Designing a minibinder for a UBX domain

The target is the UBX domain of Caenorhabditis elegans UBX domain-containing protein 2: MNEPTTNIQIRLPNNQRLVGIFNHSHTLEAVRTFICTARPDMIYAPFQMMAAYPPKPFEDESQTLKDANVLNSVVAVK

The starting binder has 88 residues: SNQIVKEIFEDDDGGELAVFEKSMDKDTGEIKYKITLYDDGKEIEVKEFDKDDPEFKKAFEEAKKELEKRGVKDVQINLPNFTFDLSN

Computed backbone of the complex, before any changes:
């Protein structure tokens, strides 16, 4: 059974952006893993993922991308 | 739907310098890589590779060096896999 998917844009420091495709049922943890795979130097250097509008940190990264309201949206990295 | 991963590098004005893509055709599972280089907003180089093409590592490294010559810091191009999470 196919799950619905979403495109998420990730804005990194240093004028970089990532785009990835995720299932709606993936969690923010999956996005963090994606970021760390693209940028392995960030595995051990803490960074914060933030909602873009309104700007605020995500406090529960175990929530799904649907519940976090980030479907087809932008995640920023502090 | 096809799956795609992009890593995009921009100048300080938000203009694209390079785009690195990995895509997978959802029907065949075929993976392709694409490198696009820009200069002054114009595409100056577009290269595409199938997953088995021995030239893709060389082409990625050459593009990385070009970005470094242009002053881009911390260039890392790893194009994460996202196909490991099978929906079956």
């Amino acid at each position: 059974m196919n799950e619905p998917t979403t495109n998420i844009q990730i804005r990194l420091p240093n004028n970089q952006r990532l785009v990835g495709i995720f299932n709606h049922s993936h969690t923010l943890e999956a996005v963090r893993t994606f970021i760390c795979t693209a940028r392995p130097d960030m595995i051990y250097a803490p960074f914060q993922m933030m909602a873009a509008y309104p700007p605020k940190p995500f406090e529960d990264e175990s929530q799904t991308l649907k519940d976090a309201n980030v479907l087809n949206s932008v995640v920023a990295v502090k | 739907s096809n799956q795609i991963v992009k890593e995009i590098f921009e100048d300080d004005d938000g203009g694209e310098l390079a785009v690195f893509e990995k895509s997978m055709d959802k029907d065949t599972g075929e993976i392709k890589y694409k490198i696009t280089l820009y200069d002054d907003g114009k595409e100056i180089e577009v290269k595409e590779f199938d997953k088995d093409d021995p030239e893709f590592k060389k082409a990625f490294e050459e593009a990385k060096k070009e970005l470094e010559k242009r002053g881009v810091k911390d260039v890392q191009i790893n194009l994460p896999n996202f196909t490991f999470d099978l929906s079956n």

At the site, the binder's first strand pairs with a target strand, making backbone hydrogen bonds from Lys6, Ile8 and Glu10 to the target's Val19, Arg17 and neighboring Asn15. Binder Glu10 and Glu16 form salt bridges with target Arg17. A loop near the binder's C terminus lies over a largely helical patch, from target Phe34 to Asp41.

All structures and shifts in binding described here come from computation, and none has been measured. Every change is to the binder and is made on the reference, the best design so far, which at first is the starting binder.

1. Is Val5Met + Ile8Glu + Gln76Thr + Pro80Trp an upgrade or a downgrade for binding? A large predicted downgrade, so the reference stays. In the reference, Val5 rests on target Phe34, Ile8 on Arg17, Gln76 on Arg39, and Pro80 on Phe34, Thr37 and Ala38. The new design cannot be placed reliably on the target, so there are no new contacts to compare and no single change can be blamed.

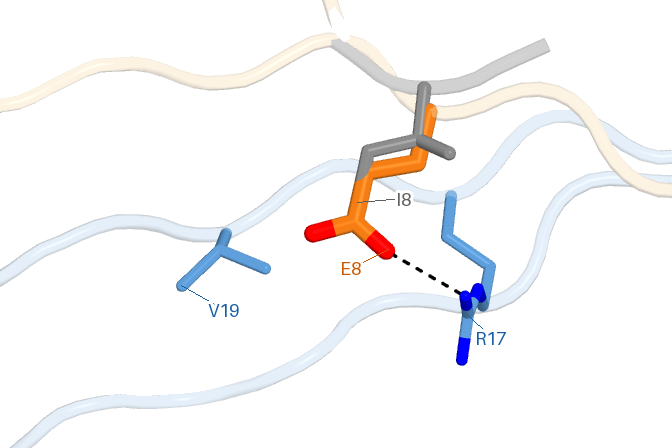
Ile8Glu is shown with the old side chain in gray, the new one in orange, and target Arg17 and Val19 in blue. These views use one predicted model apiece and draw its polar contacts as dashes; the description keeps to bonds found in a majority of the models.

2. In which direction does Lys6Met + Glu7Gln + Asp11Lys shift affinity? In neither, by prediction, and the changes are dropped. Met6 keeps the backbone bond and packing with target Val19, while Gln7 stays on Leu18 and adds a hydrogen bond to Gln16. Position 11 only grazes target Asn15 with either charge. Strand pairing uses backbone atoms, which may explain the tolerance here.

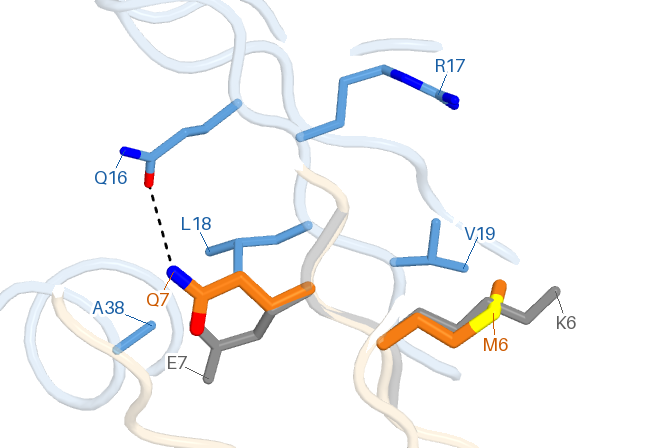
Lys6Met + Glu7Gln is shown with target Gln16, Arg17, Leu18, Val19 and Ala38.

3. Would it be fair to say that Lys6Ile + Ser87Val + Asn88Leu binds better than the reference? No, it is predicted to be about equal, and the reference stands. Ile6 meets target Val19 as lysine does, Val87 gains a contact with target His26, and position 88 stays unengaged. Binder Thr83 also settles against target Ile21 and Phe22, but these additions bring no clear benefit.

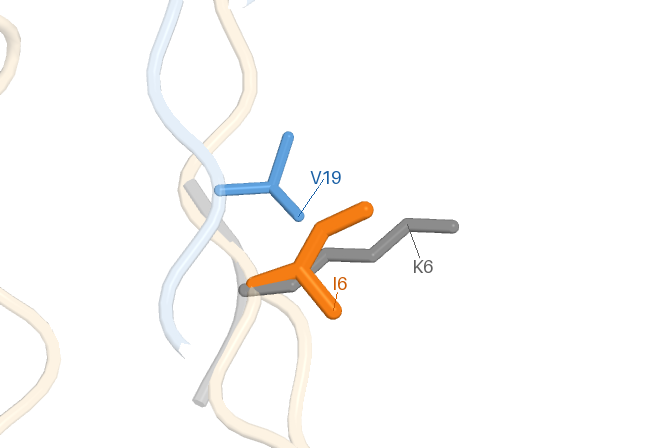
Lys6Ile is shown beside target Val19.

4. Is the binder improved by Asn2Lys + Leu86Phe? It appears not; computed binding hardly moves, and neither change is kept. Lys2 gives up a faint touch on target Ile21, and position 86 has no lasting contact as either leucine or phenylalanine. Both lie outside the working interface in this design, which fits the result.

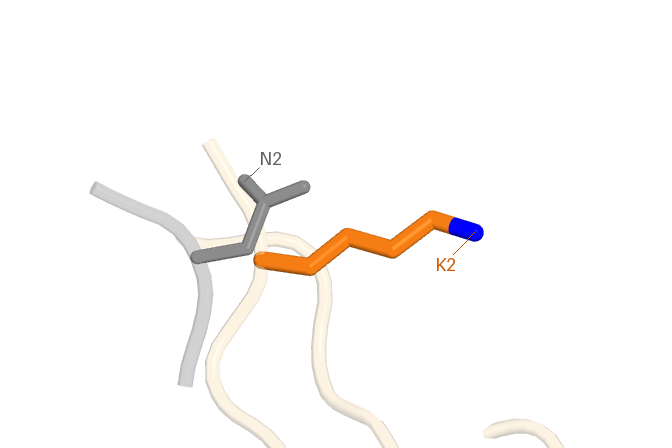
Asn2Lys is shown, with no target residue near enough to draw.

5. Where does Ser1Tyr + Phe9Gln land relative to the reference? Below it in predicted binding, so it is set aside. Tyr1 loses serine's light touch on target Thr5. Phe9 lies against target Gln16, whereas Gln9 hydrogen-bonds to the backbone of Asn14 and Asn15. Binder Lys6 also loses its packing on target Val19. Aromatic packing may be worth more here than polar bonds that compete with water, though the two changes are not tested apart.

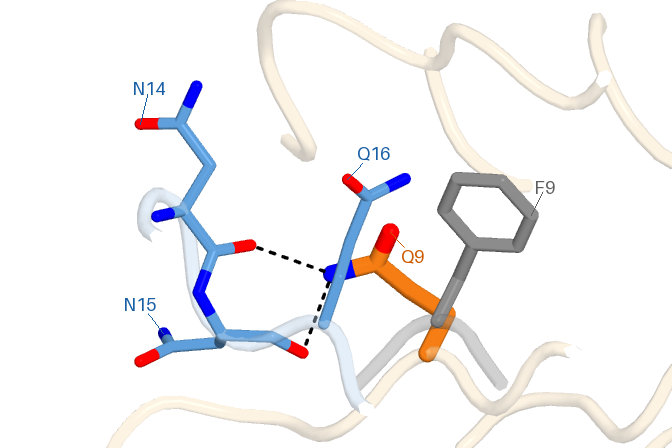
Phe9Gln is shown with target Asn14, Asn15 and Gln16.

6. Is Gln76Asp + Pro80Met + Ser87Leu good or bad for binding? Neither, as modelled, so the reference is unchanged. Asp76 replaces a hydrogen bond to target Asp41 with a close pairing of like charges, and Met80 leaves the patch of Phe34, Thr37 and Ala38. Binder Phe82 takes over that patch, while Leu87 reaches target Phe34 and bonds through its backbone to His26. The gains plausibly offset the losses.

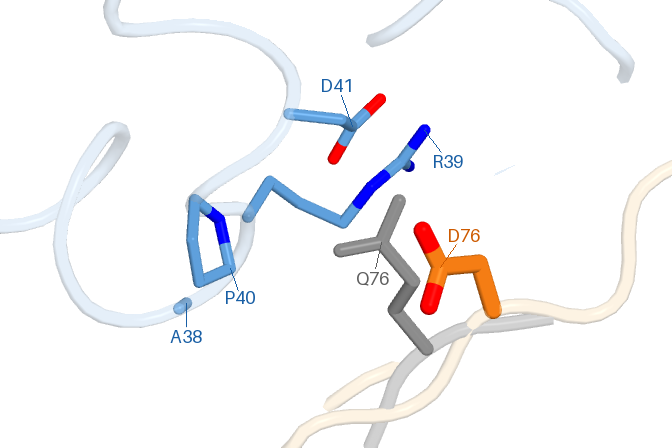
Gln76Asp is shown with target Ala38, Arg39, Pro40 and Asp41.

7. Does Ile4Val count as an upgrade or a downgrade? It is a sideways move in predicted binding and is not carried forward. Valine rests on target Ile21 just as isoleucine does, suggesting that isoleucine's extra carbon adds little. New contacts from binder Phe82 to target Phe22, Ala30 and Thr33 do not tip the balance.

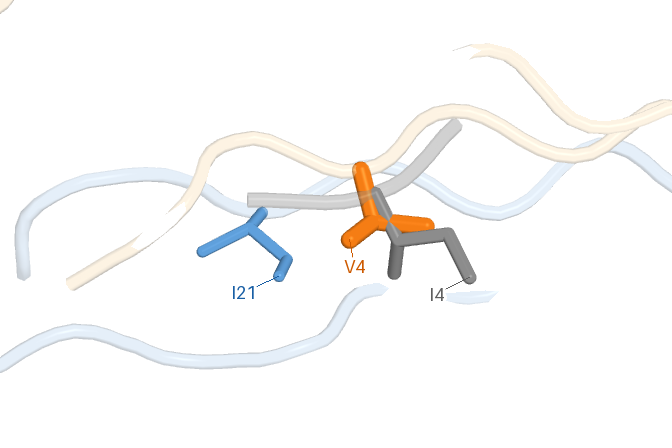
Ile4Val is shown beside target Ile21.

8. Which way does Ile4Met + Ser87Leu move affinity? Slightly upward, by prediction, and this design becomes the reference. The longer, flexible Met4 reaches target Val19 as well as Ile21. Leu87 lies on target His26 and Ala30, where serine has no stable contact, and binder Thr83 engages Ile21, Phe22 and Phe34. Wider nonpolar coverage is a likely reason, but the credit cannot be divided between the changes.

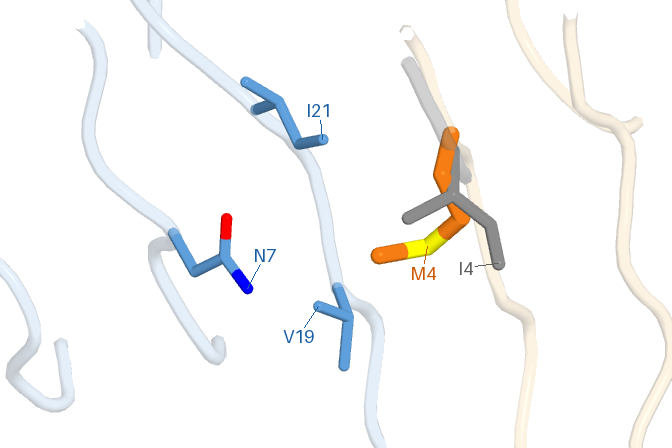
Ile4Met is shown with target Asn7, Val19 and Ile21.

9. Can we agree that Glu10Asp makes a better binder than the reference? Yes, it is predicted to bind better, and it becomes the new reference. Asp10 keeps the backbone bond to target Asn15 and the salt bridge with Arg17, while its packing moves from Arg17 to Asn15. As the only change, it earns the credit. The shorter acid may hold the same charge pair with less flexibility to lose on binding.

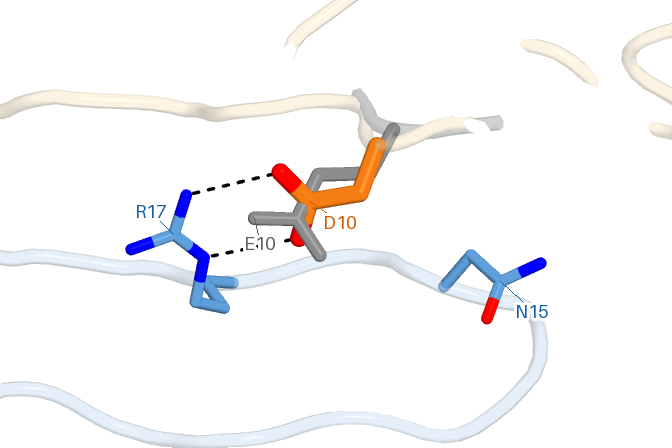
Glu10Asp is shown with target Asn15 and Arg17.

10. Does Gln76Gly + Pro80Lys + Thr83Asp improve the binder? Apparently not; predicted binding is about the same, and the reference holds. Gly76 gives up glutamine's bonds to target Arg39 and Asp41, Lys80 leaves the helical patch, and Asp83 loses threonine's hold on target Ile21, Phe22 and Phe34. New hydrogen bonds may compensate, running from binder Lys26 to the target's N terminus and from binder Lys73 to target Gln16.

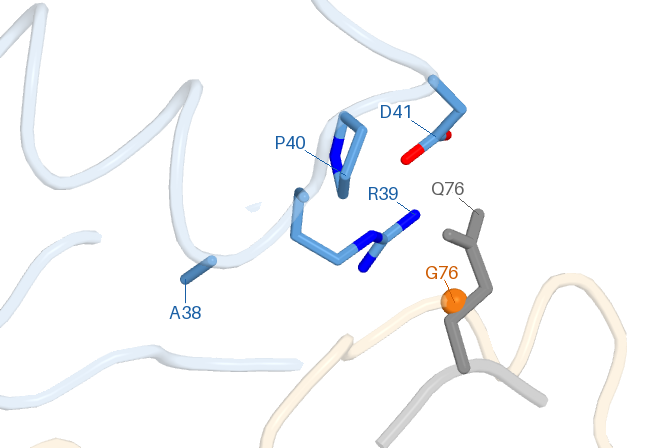
Gln76Gly is shown with target Ala38, Arg39, Pro40 and Asp41.

11. Where does Asn2Ile + Lys6Val + Gln76Asp stand against the reference? Far below it in predicted binding, and it is discarded. In the reference, Asn2 skims target Ile21, Lys6 pairs with Val19, and Gln76 bonds to Arg39 and Asp41. No dependable bound arrangement emerges for the new design. Repulsion between Asp76 and target Asp41 could contribute, but design 6 tolerates that change, so the cause stays open.

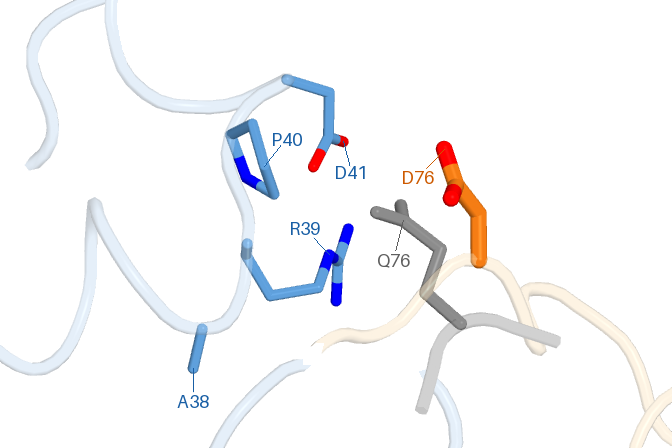
Gln76Asp is shown near target Ala38, Arg39, Pro40 and Asp41.

12. Is Asn2Lys + Glu7Phe + Leu37Arg + Tyr38Phe good or bad for binding? Probably bad, according to the prediction, so the reference remains. Phe7 keeps the contact with target Leu18 and adds Ala38, but forfeits glutamate's salt bridge with Arg39. Position 2 stays marginal, and the binder's loop loses hydrogen bonds to target Asp41 and Ala38. Binder positions 37 and 38, on the third strand, make no regular target contact, so any effect of theirs is presumably indirect.

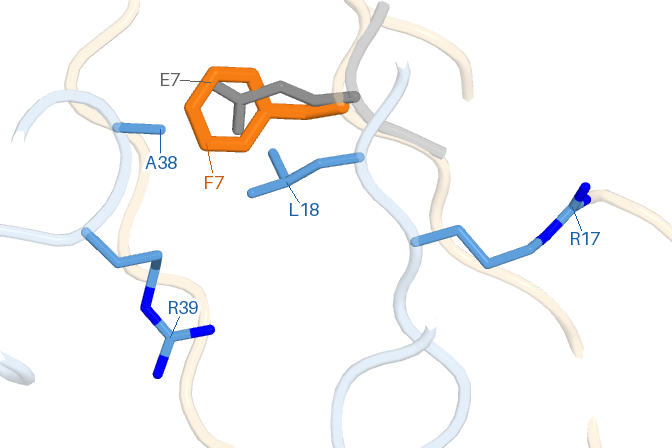
Glu7Phe is shown with target Arg17, Leu18, Ala38 and Arg39.

13. Is Gln3Met + Lys6Leu + Asp10Thr + Asp74Asn an upgrade or a downgrade? A predicted downgrade, and it is not kept. Leu6 preserves the pairing with target Val19, and Asn74 loses only a faint touch on Gln16. Met3 gains target Ile21, but binder Met4 loses both Ile21 and Val19. Thr10 still bonds to target Asn15 yet cannot form the salt bridge with Arg17. The missing charge and the lost Met4 contacts are both plausible causes.

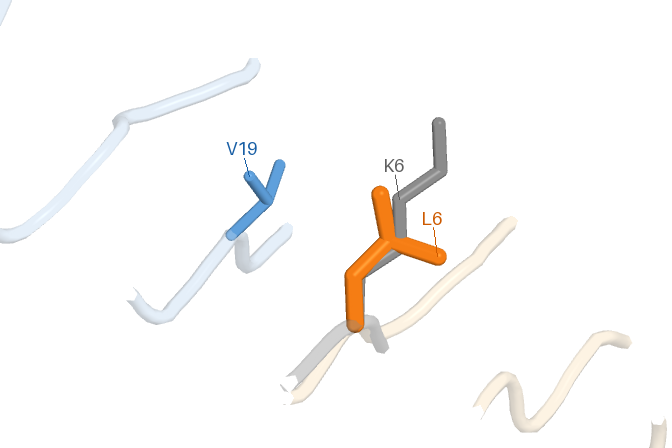
Lys6Leu is shown beside target Val19.

14. In which direction does Lys57Glu + Gln76Val + Thr83Asp take affinity? Upward; it is expected to rise, and this design becomes the reference. Val76 lies against target Arg39 and Asp41 without glutamine's hydrogen bonds. Asp83 releases target Ile21, Phe22 and Phe34, and binder Phe82 replaces Pro80 on Phe34 and Thr37. Position 57, in the binder's helix, has no stable target contact before or after. A better-seated loop may explain the gain, though no change is isolated.

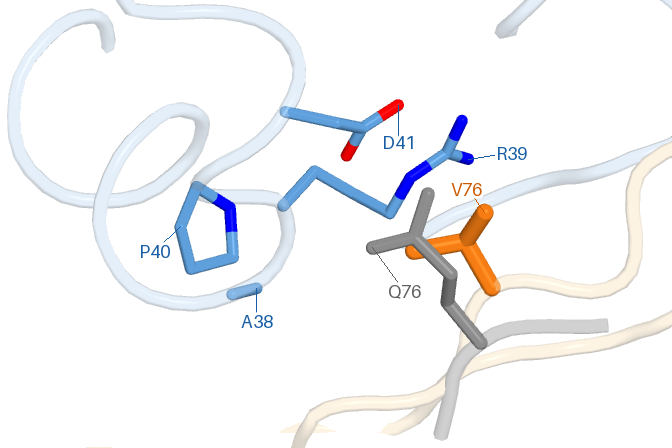
Gln76Val is shown with target Ala38, Arg39, Pro40 and Asp41.

15. Is it fair to call Glu7Phe + Ser23Thr + Pro80Lys + Leu86Phe a better binder than the reference? Yes, its computed binding is stronger, and it takes over as the reference. Phe7 spans target Leu18 and Ala38, and Phe86 covers Thr33, Phe34 and Thr37 on a helix that leucine merely brushes. Binder positions 23 and 80 stay unengaged. Context seems to matter: Phe86 finds no partner in design 4, and here, unlike in design 12, Glu7 has no salt bridge to lose.

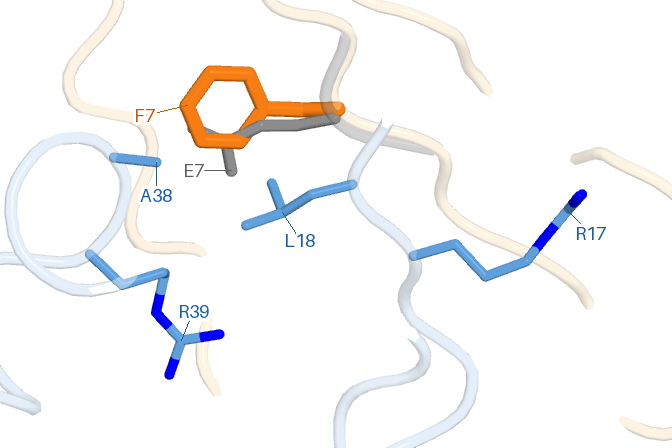
Glu7Phe is shown near target Arg17, Leu18, Ala38 and Arg39.

16. Is the binder improved by Ser1Asn + Phe86Tyr? It appears not; predicted binding worsens, and the reference stays. Asn1 gains packing on target Asn2 and Thr5, and Tyr86 covers the same residues as phenylalanine. Binder Leu87, however, shifts to target Ala30 and Thr33, losing Phe22 and its backbone bond to His26. The added hydroxyl may suit this largely nonpolar patch poorly, although Asn1 could share the blame.

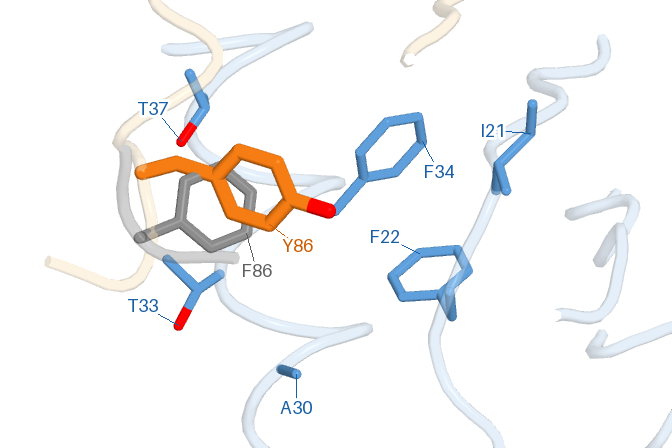
Phe86Tyr is shown with target Ile21, Phe22, Ala30, Thr33, Phe34 and Thr37.

The best design overall is design 15, with a confidently modelled interface and far better predicted binding than the start. It carries Ile4Met + Glu7Phe + Glu10Asp + Ser23Thr + Lys57Glu + Gln76Val + Pro80Lys + Thr83Asp + Leu86Phe + Ser87Leu.

Its sequence is: SNQMVKFIFDDDDGGELAVFEKTMDKDTGEIKYKITLYDDGKEIEVKEFDKDDPEFEKAFEEAKKELEKRGVKDVVINLKNFDFDFLN

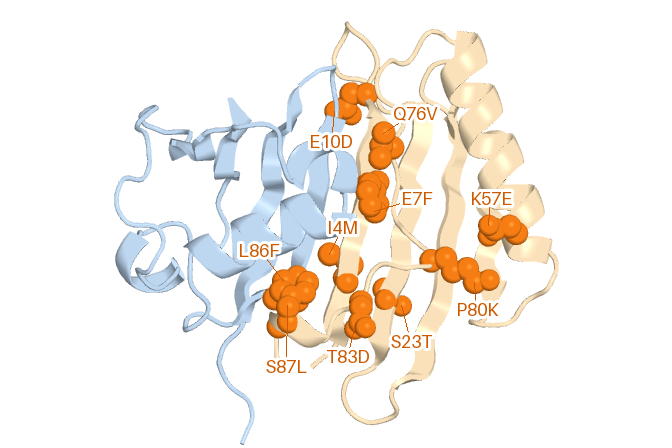
The whole final complex is shown with the target in pale blue, the binder in pale orange, and side chains that differ from the start as orange spheres.

What does this target want from a binder? The predictions favor a strand whose backbone pairs with target Val19, Arg17 and Asn15 through positions 6, 8 and 10. They favor a short acid at position 10 facing target Arg17, the only gain traced to a single change. Along the same strand, the favored designs put methionine at 4 over target Val19 and Ile21, phenylalanine at 9 on Gln16 and, depending on context, phenylalanine at 7 between Leu18 and Ala38.

In the binder's loop, the predictions favor mostly nonpolar side chains: Val76 against target Arg39 and Asp41, Phe82 and Phe86 over Phe34 and Thr37, and Leu87 by Phe22 and His26. Binder Asn78 adds hydrogen bonds to the backbone of the target helix.

The predictions lean against removing the acid at 10, putting glutamine at 9 or adding a hydroxyl to the ring at 86, although each is seen only alongside other changes. An acid at 76, next to target Asp41, appears in no improved design. Extra contacts alone often leave predicted binding unchanged, and because the loop shifts between designs, a change is best judged together with the rest of the sequence.